# Mutations in a minibinder against a Geobacteraceae anti-sigma factor antagonist

The target was an anti-sigma factor antagonist from Geobacteraceae.

Target sequence: MKIETLTERGALVVVVTGRLDAVTAPAYVERLREELAGGARRLVMDCSGLEYVSSAGLRAILLVSKDLTRIGGTEVYCGLQQQAMEIFKMSGFASIIQIHDTRDAALQSLSQAPPDFSQKQETG

Starting binder sequence: MLEEVQELFASFLRKLITEDLDEEELDELKDEYVERFREIVRDDPDDEEVREYFHFFKRLTRALLGQP

A model of the two together, with the target as the first chain:
Amino acid sequence: MKIETLTERGALVVVVTGRLDAVTAPAYVERLREELAGGARRLVMDCSGLEYVSSAGLRAILLVSKDLTRIGGTEVYCGLQQQAMEIFKMSGFASIIQIHDTRDAALQSLSQAPPDFSQKQETG
Amino acid sequence: MLEEVQELFASFLRKLITEDLDEEELDELKDEYVERFREIVRDDPDDEEVREYFHFFKRLTRALLGQP
Repeated sequence: MKIETLTERGALVVVVTGRLDAVTAPAYVERLREELAGGARRLVMDCSGLEYVSSAGLRAILLVSKDLTRIGGTEVYCGLQQQAMEIFKMSGFASIIQIHDTRDAALQSLSQAPPDFSQKQETG
Repeated sequence: MLEEVQELFASFLRKLITEDLDEEELDELKDEYVERFREIVRDDPDDEEVREYFHFFKRLTRALLGQP
């Protein structure tokens, strides 16, 4: 499993590649918690390379979602492959989160997020 | 039936994300949701798709409770 990050349009884009399962879940949680500790609050989870999610992997996703919720952050998902989408639907997680087909659509959805105290996304 | 089970599990996950539950509270919540599941499927307990879904839910709940 590989996690890459980049900043785009005020959001942290998190690109997850490979398998998220009991073996890789600790690294996923650790990496995302480091990003949250570093100040990330608006996340785009780009799952276009995420080939497999086990129940232990979903637990890791839920832990990060819980952490993000506690600090008032926002996450959206994009590019889910068929297996990962099925797991999200079966668990009910798909009805709790926003899922987009593309990274650009996900980023656009965050530009409509509630205003924060200092930002540059609004004109007028 | 399957839609009702899916909605039940979604409400369970929403509670897990938004509430700070200890292990005992999680176990009690799990037991409550298992009972509500049994109420939904009472008239057709042999539905294989629903049965597989329930086994997945139990595995997910065990993973959530067994975190180190």

All structures and outcomes described here were computed, not measured in an assay.

## L16W

L16W, in helix 1 of the binder, was computed to be strongly favorable relative to the starting design. Leucine had contributed only a backbone hydrogen bond to the target's K66. Tryptophan kept that bond and also lay against L62, L63 and K66, probably because its broad indole ring could cover nonpolar surface that leucine had left exposed. Elsewhere, binder F56 and A63 gained packing with target S55 and R59, respectively, while binder L13 lost touch with target G92. This mutant became the incumbent.

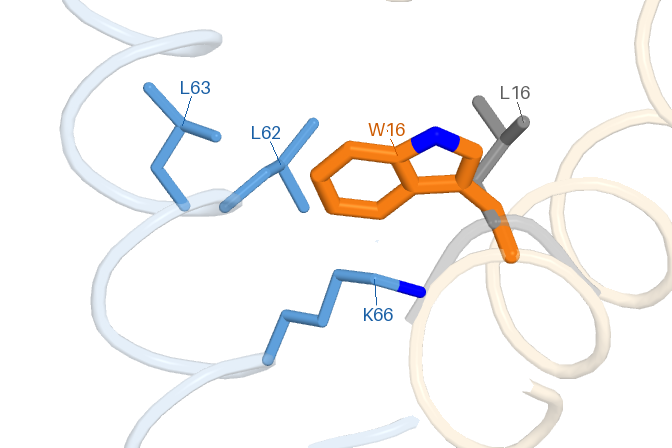
L16W beside target L62, L63 and K66, with the old side chain in gray, the new one in orange and target residues in blue. Only one of the repeated predictions is pictured each time, with dashes for its possible hydrogen bonds; the text goes by what most predictions agree on, which may be fewer bonds.

## A10D

A10D, also in helix 1, was predicted to be highly deleterious. Alanine had rested against the target's G92, but with aspartate the complex could not be modelled reliably. A glycine lets a neighboring helix approach closely, so there may have been little room for a larger, charged group. The incumbent was retained.

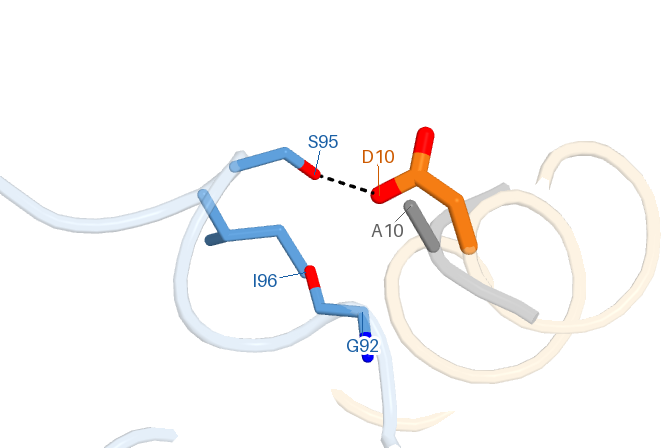
A10D near target G92, S95 and I96.

## I17N

The helix 1 mutant I17N was a poorer predicted binder than the incumbent and was discarded. Isoleucine had fitted against target S65 and T69, whereas asparagine made a hydrogen bond to T69. That bond apparently did not repay the lost packing, perhaps because polar groups must give up bonds to water in order to pair with each other.

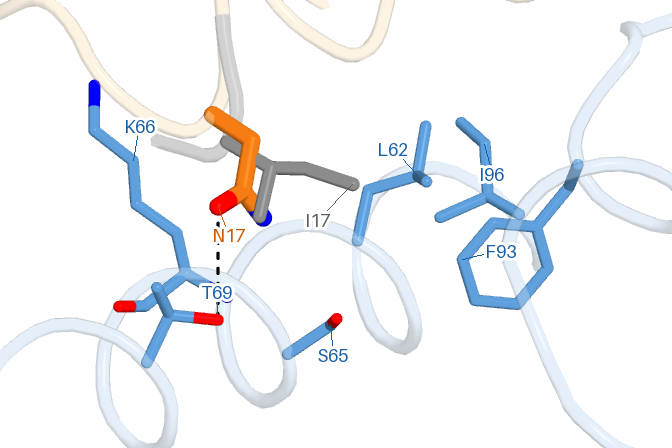
I17N among target residues including S65, K66 and T69.

## F9V

Shortening a helix 1 side chain with F9V was computed to be very unfavorable. Phenylalanine had leaned on target S91, but valine only grazed M90 and S91. Binder Y53 gained a hydrogen bond to the M90 backbone, yet binder F56 lost contact with target S55 and L58, and binder L60 with target L62. These changes suggested that the ring also helped position helix 3. F9 was kept.

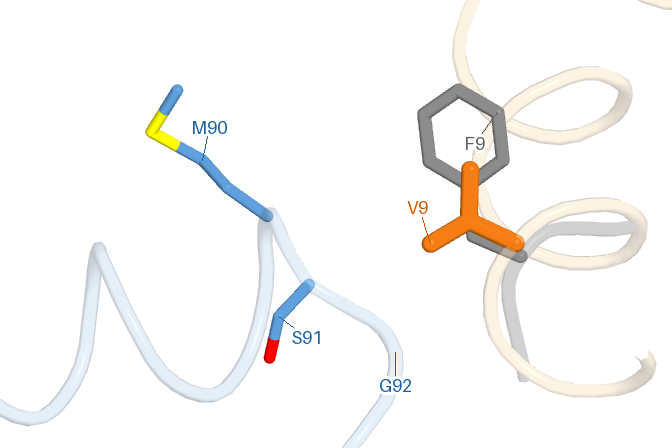
F9V next to target M90, S91 and G92.

## L60W and A63E

Together, L60W and A63E in helix 3 gave a much poorer predicted binder, and neither was adopted. Tryptophan preserved the leucine's contacts with target L58 and L62 and added R59. Glutamate kept the backbone hydrogen bond to R59 but lost the alanine's packing there, and formed no salt bridge in exchange. Binder F56 also came away from target S55, L58 and I87. Added bulk may have displaced the helix, although the two mutations could not be judged separately.

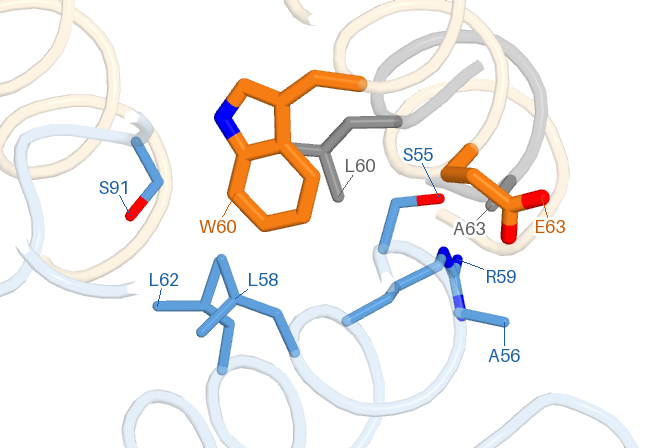
L60W and A63E with target residues including L58, R59 and L62.

## A10Y

The prediction for A10Y was strongly deleterious, leaving the incumbent in place. Where alanine had sat against target G92, tyrosine yielded no dependable bound structure. Since an acidic and an aromatic replacement had both fared badly, lack of space was a simpler explanation than charge alone.

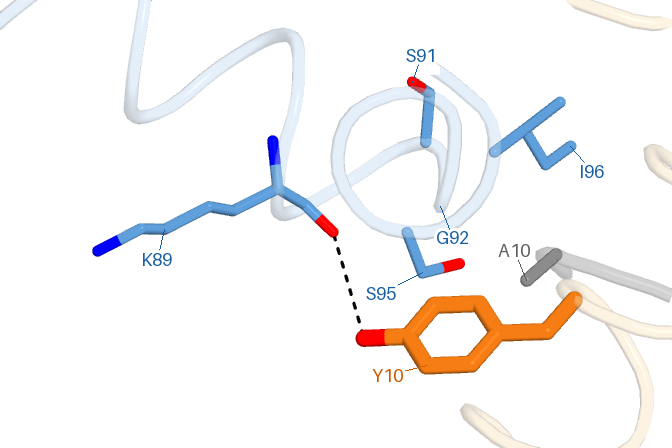
A10Y in the vicinity of target S91, G92, S95 and I96.

## L60F and L64P

The helix 3 pair L60F and L64P was computed to be highly unfavorable and was dropped. Binder L60 had nestled against target L58 and L62, while L64 only brushed R59 and L62. The mutant's placement on the target was too uncertain to interpret. Phenylalanine might have crowded the interface, or proline, which lacks a backbone amide hydrogen, might have disturbed the end of the helix.

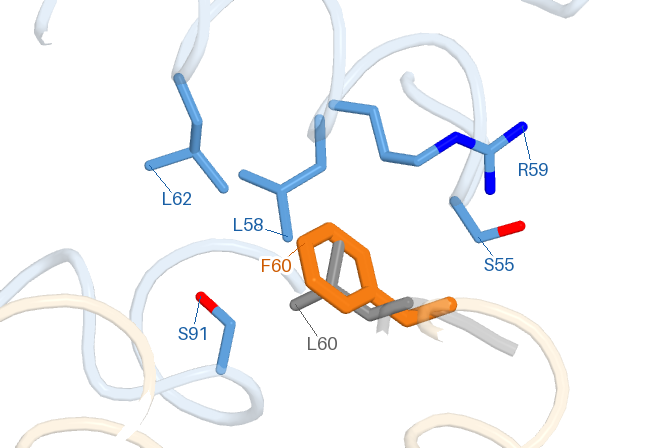
L60F, one of the two mutations, near target L58, R59 and L62.

## L13F

L13F in helix 1 produced a far poorer predicted binder. Leucine had occupied a largely hydrophobic site formed by target L62, S91, F93 and I96, and with phenylalanine no trustworthy binding arrangement emerged. Both side chains are nonpolar, so the rigid ring was probably the wrong size or shape for the site. The incumbent kept its leucine.

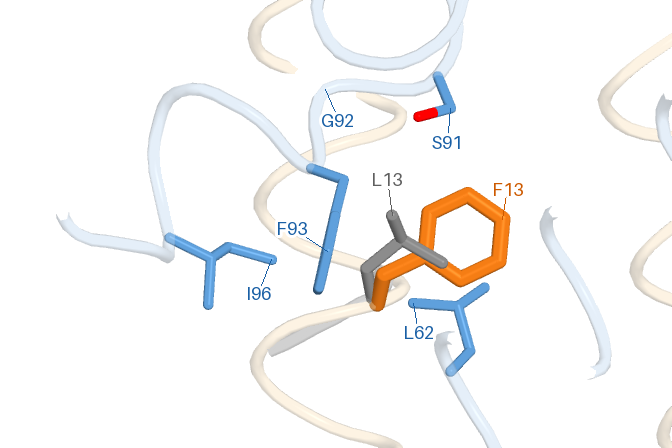
L13F amid target L62, S91, F93 and I96.

## E19Q

E19Q, in the loop after helix 1, was predicted to be beneficial. Glutamate and glutamine made the same backbone hydrogen bond to target K66, so the contacts did not explain the gain. Removing a negative charge from an acidic stretch of the binder may have eased local repulsion. The mutant, now carrying L16W and E19Q, became the incumbent.

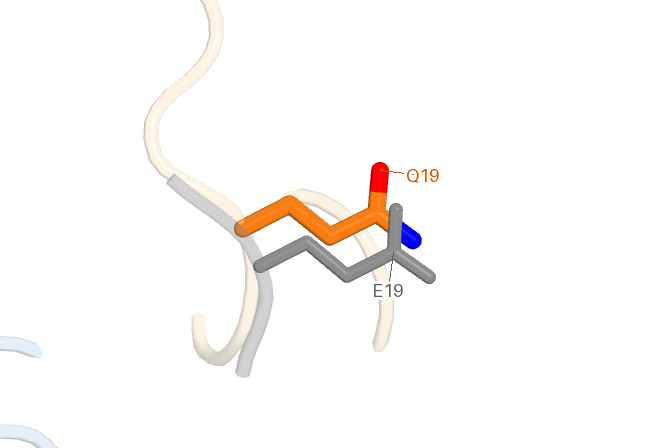
E19Q, with no target residue close enough to be drawn.

## Q6E and A10G

Combining Q6E and A10G in helix 1 gave a better predicted binder. Glutamate lay against target K89, as glutamine had. Glycine replaced the alanine's packing on G92 with glancing contacts to S91, G92, S95 and I96. Binder L13 lost its contact with target I96, binder R14 its hydrogen bond to the S95 backbone, and binder L64 its contact with R59.

The contact changes thus offered no obvious reason for the improvement. Glutamate may have complemented the lysine's charge, and glycine may have relieved a tight fit, but neither was tested alone. Both were carried forward in the new incumbent.

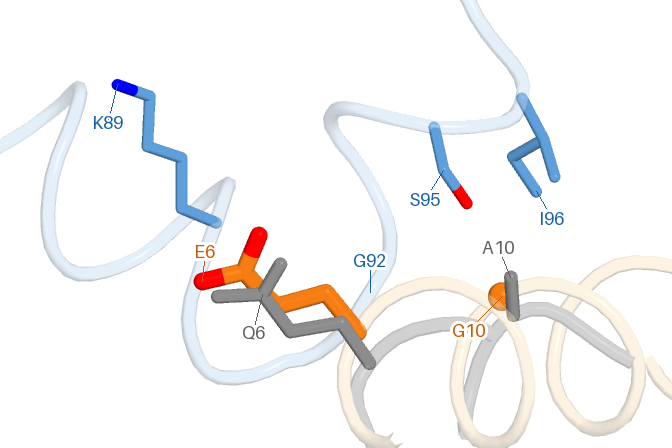
A10G and Q6E alongside target K89, G92, S95 and I96.

## L13A and Y53W

L13A in helix 1, paired with Y53W in helix 3, was computed to be very unfavorable. Leucine had engaged target L62, S91 and F93, whereas alanine scarcely reached I96. Tryptophan extended the tyrosine's contact with target M90 to E86 and I87.

The surrounding interface also shifted. Binder E6 moved from target K89 to M90, F9 met target L62, and R14 formed a hydrogen bond to target S95, while binder I17 lost T69 and Q19 lost its bond to K66. Emptying the leucine's hydrophobic site was a plausible cause, though a cost from tryptophan could not be excluded. The incumbent was unchanged.

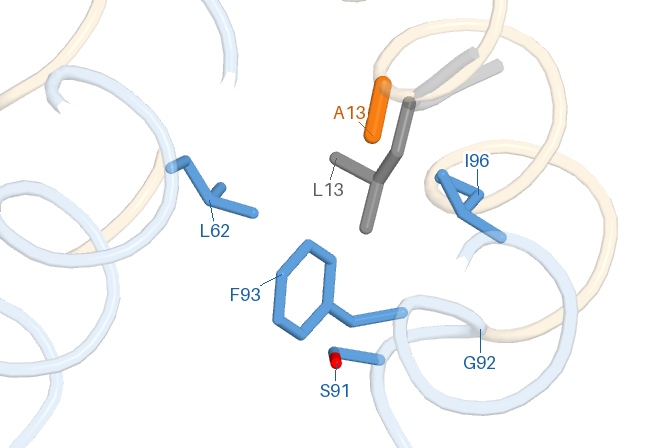
L13A, one of the two mutations, facing target L62, S91, F93 and I96.

## E52R and Q67H

E52R in helix 3 and Q67H in the binder's tail were together predicted to be neutral. Arginine maintained the glutamate's contact with target M90 and added a salt bridge to E86. Neither glutamine nor histidine at position 67 engaged the target consistently. The new ion pair brought no evident advantage, and the mutations were not retained.

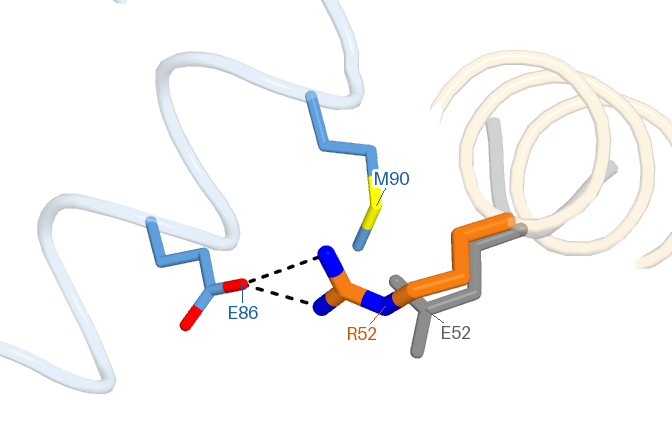
E52R, one of the two mutations, with target E86 and M90.

## L60Y

On its own, L60Y was predicted to be deleterious. Leucine had touched target L58, R59 and L62. Tyrosine kept L58 and L62, lost R59, and reached S91, forming a hydrogen bond to its backbone. All three mutants with an aromatic residue here had now fared worse, suggesting that leucine's shape suited the site, although only this one isolated the position. L60 stayed.

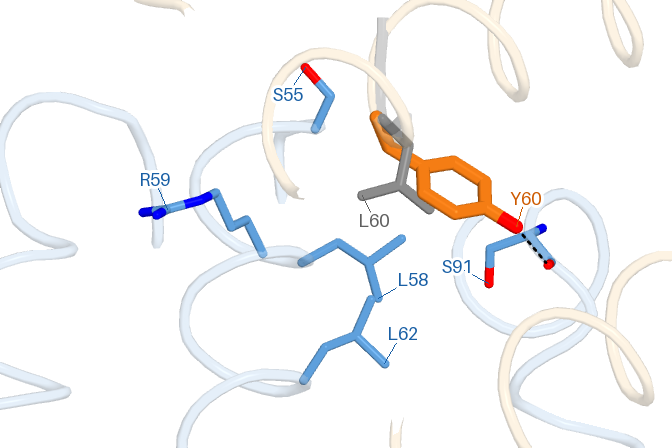
L60Y near target L58, R59, L62 and S91.

## E6Q and F9M

The helix 1 double mutant E6Q and F9M was a much poorer predicted binder and was set aside. Restoring glutamine at position 6 reduced the packing on target K89 to faint contacts with K89, G92 and S95. Methionine settled against target S91, where the incumbent's phenylalanine only skimmed M90, S91 and G92. The result was consistent with a supporting role for the F9 ring, as F9V had suggested, but losing the charge near K89 could also have contributed.

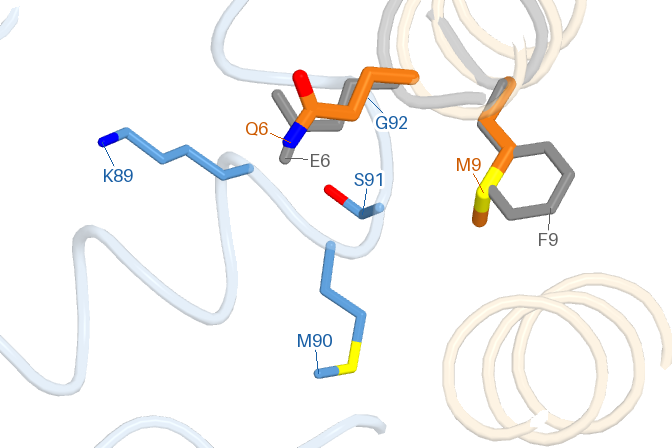
E6Q and F9M beside target K89, M90, S91 and G92.

## E52R

Without Q67H, E52R was again predicted to be neutral. Arginine once more kept the contact with target M90 and formed a salt bridge with E86, but the binder's E49 now lay close to that same target glutamate. Repulsion between the acids, or screening by water, may have offset the attraction. The incumbent retained E52.

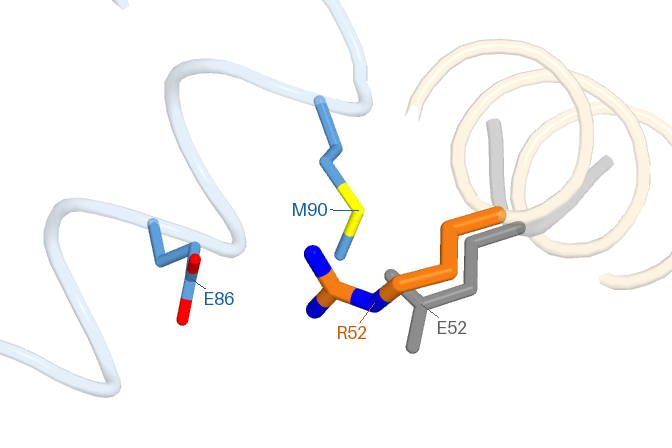
E52R adjacent to target E86 and M90.

## I40L

I40L, in helix 2, was computed to make essentially no difference and was not adopted. Neither residue made lasting contact with the target, and an exchange between similar hydrophobic side chains probably left the binder's fold intact.

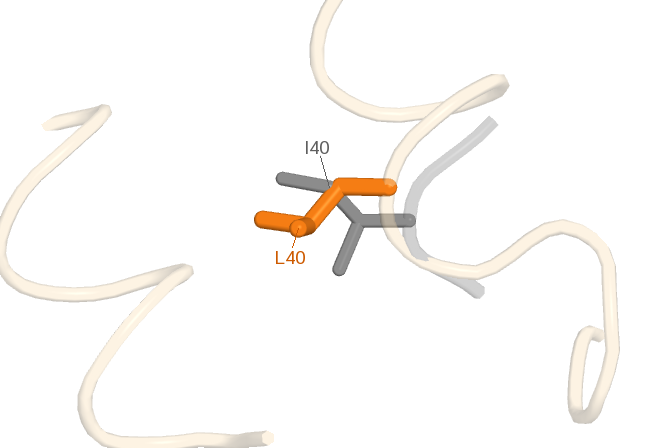
I40L, with no target residue near enough to appear.

## Y53L

Y53L in helix 3 was predicted to be severely deleterious. Both tyrosine and leucine lay against target M90, so a changed contact partner did not account for the loss. Aromatic rings interact well with methionine, and tyrosine may have offered a better surface or steadied the binder itself. An aromatic ring was no guarantee, since the mutant containing Y53W had also fared badly, albeit with L13A. Y53 was preserved.

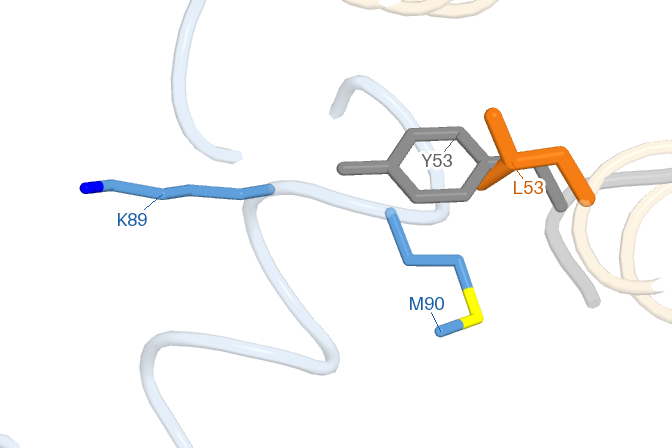
Y53L next to target K89 and M90.

## I17Y

I17Y was computed to be strongly unfavorable, and the incumbent stood. Isoleucine had contacted target S65 and T69. Tyrosine gave up T69 and spread across L62, S65, K66 and I96, with a hydrogen bond to S65. Binder L13 exchanged target S91 for I96, and binder Q19 lost its backbone bond to K66. The large ring seemed to win its contacts by pushing its neighbors out of position.

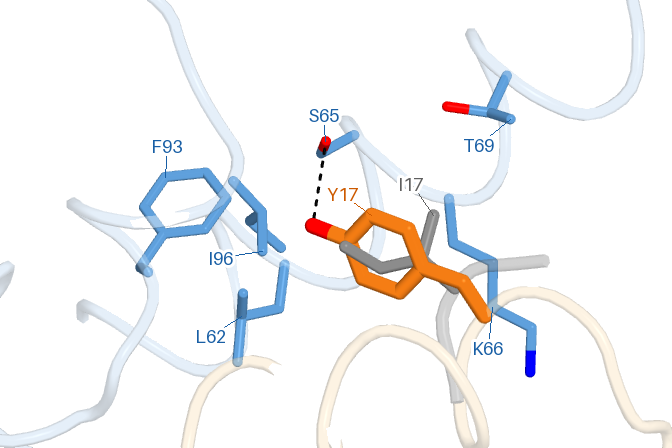
I17Y among target L62, S65, K66, T69 and I96.

## I17Q

I17Q also gave a poorer predicted binder and was not kept. Glutamine replaced the isoleucine's packing on target S65 and T69 with a hydrogen bond to S65 and contact with K66. Binder Q67 reached target R59, but binder L13 lost S91 and Q19 lost its bond to K66. Asparagine, tyrosine and glutamine had each traded packing on T69 for a hydrogen bond, suggesting that a compact nonpolar fit mattered more here.

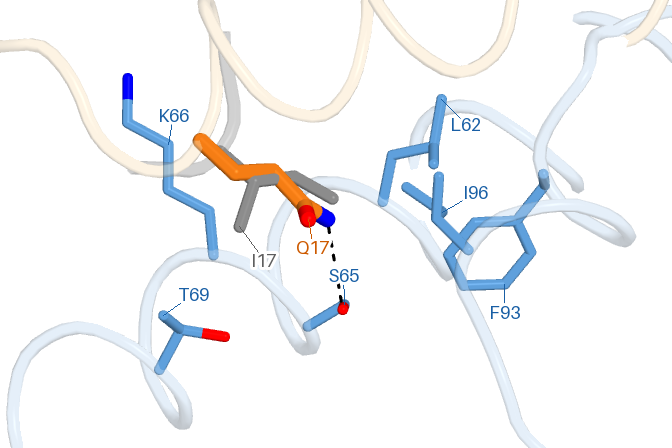
I17Q close to target S65, K66 and T69.

## The resulting design

The best design carried Q6E, A10G, L16W and E19Q. It was a far better predicted binder than the starting sequence, and its interface was modelled with confidence.

Final binder sequence: MLEEVEELFGSFLRKWITQDLDEEELDELKDEYVERFREIVRDDPDDEEVREYFHFFKRLTRALLGQP

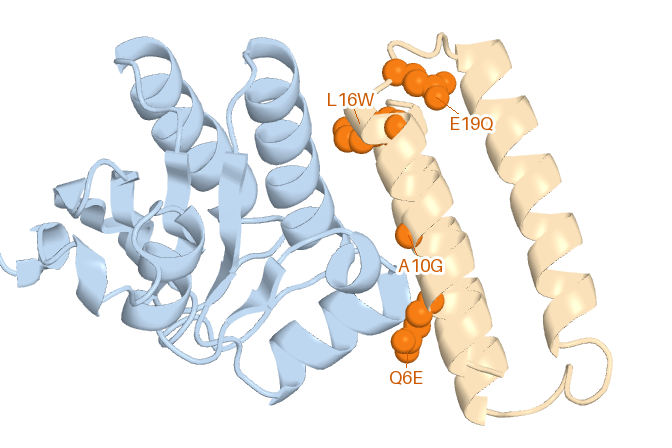
The final complex, with the target in pale blue, the binder in pale orange and side chains that differ from the start as orange spheres.

## What the target favors in a binder

The predictions favored a closely fitted, mostly nonpolar interface built from binder helices 1 and 3. On helix 1, they preferred tryptophan at position 16 over target L62, L63 and K66, leucine at 13 against L62, S91 and F93, and isoleucine at 17 against S65 and T69. Phenylalanine at 9 appeared important despite its light contact with the target. Position 10, facing target G92, needed a very small residue, and glycine there was favored together with glutamate at 6, beside target K89. Neutral glutamine was preferred to glutamate at loop position 19, whose backbone bonded to target K66.

On helix 3, the predictions favored tyrosine at 53 against target M90 and leucine at 60 against L58, R59 and L62. Binder F56 spanned target S55, L58, I87, M90 and S91, and binder A63 packed against and hydrogen-bonded to target R59, although neither was tested by a single mutation.

The changes to avoid, according to the predictions, were aromatic bulk at positions 10, 13, 17 and 60, aspartate at 10, and smaller aliphatic residues at 9 and 53. New hydrogen bonds at 17 and 60 did not make up for altered packing, and a salt bridge from position 52 to target E86 brought no computed gain.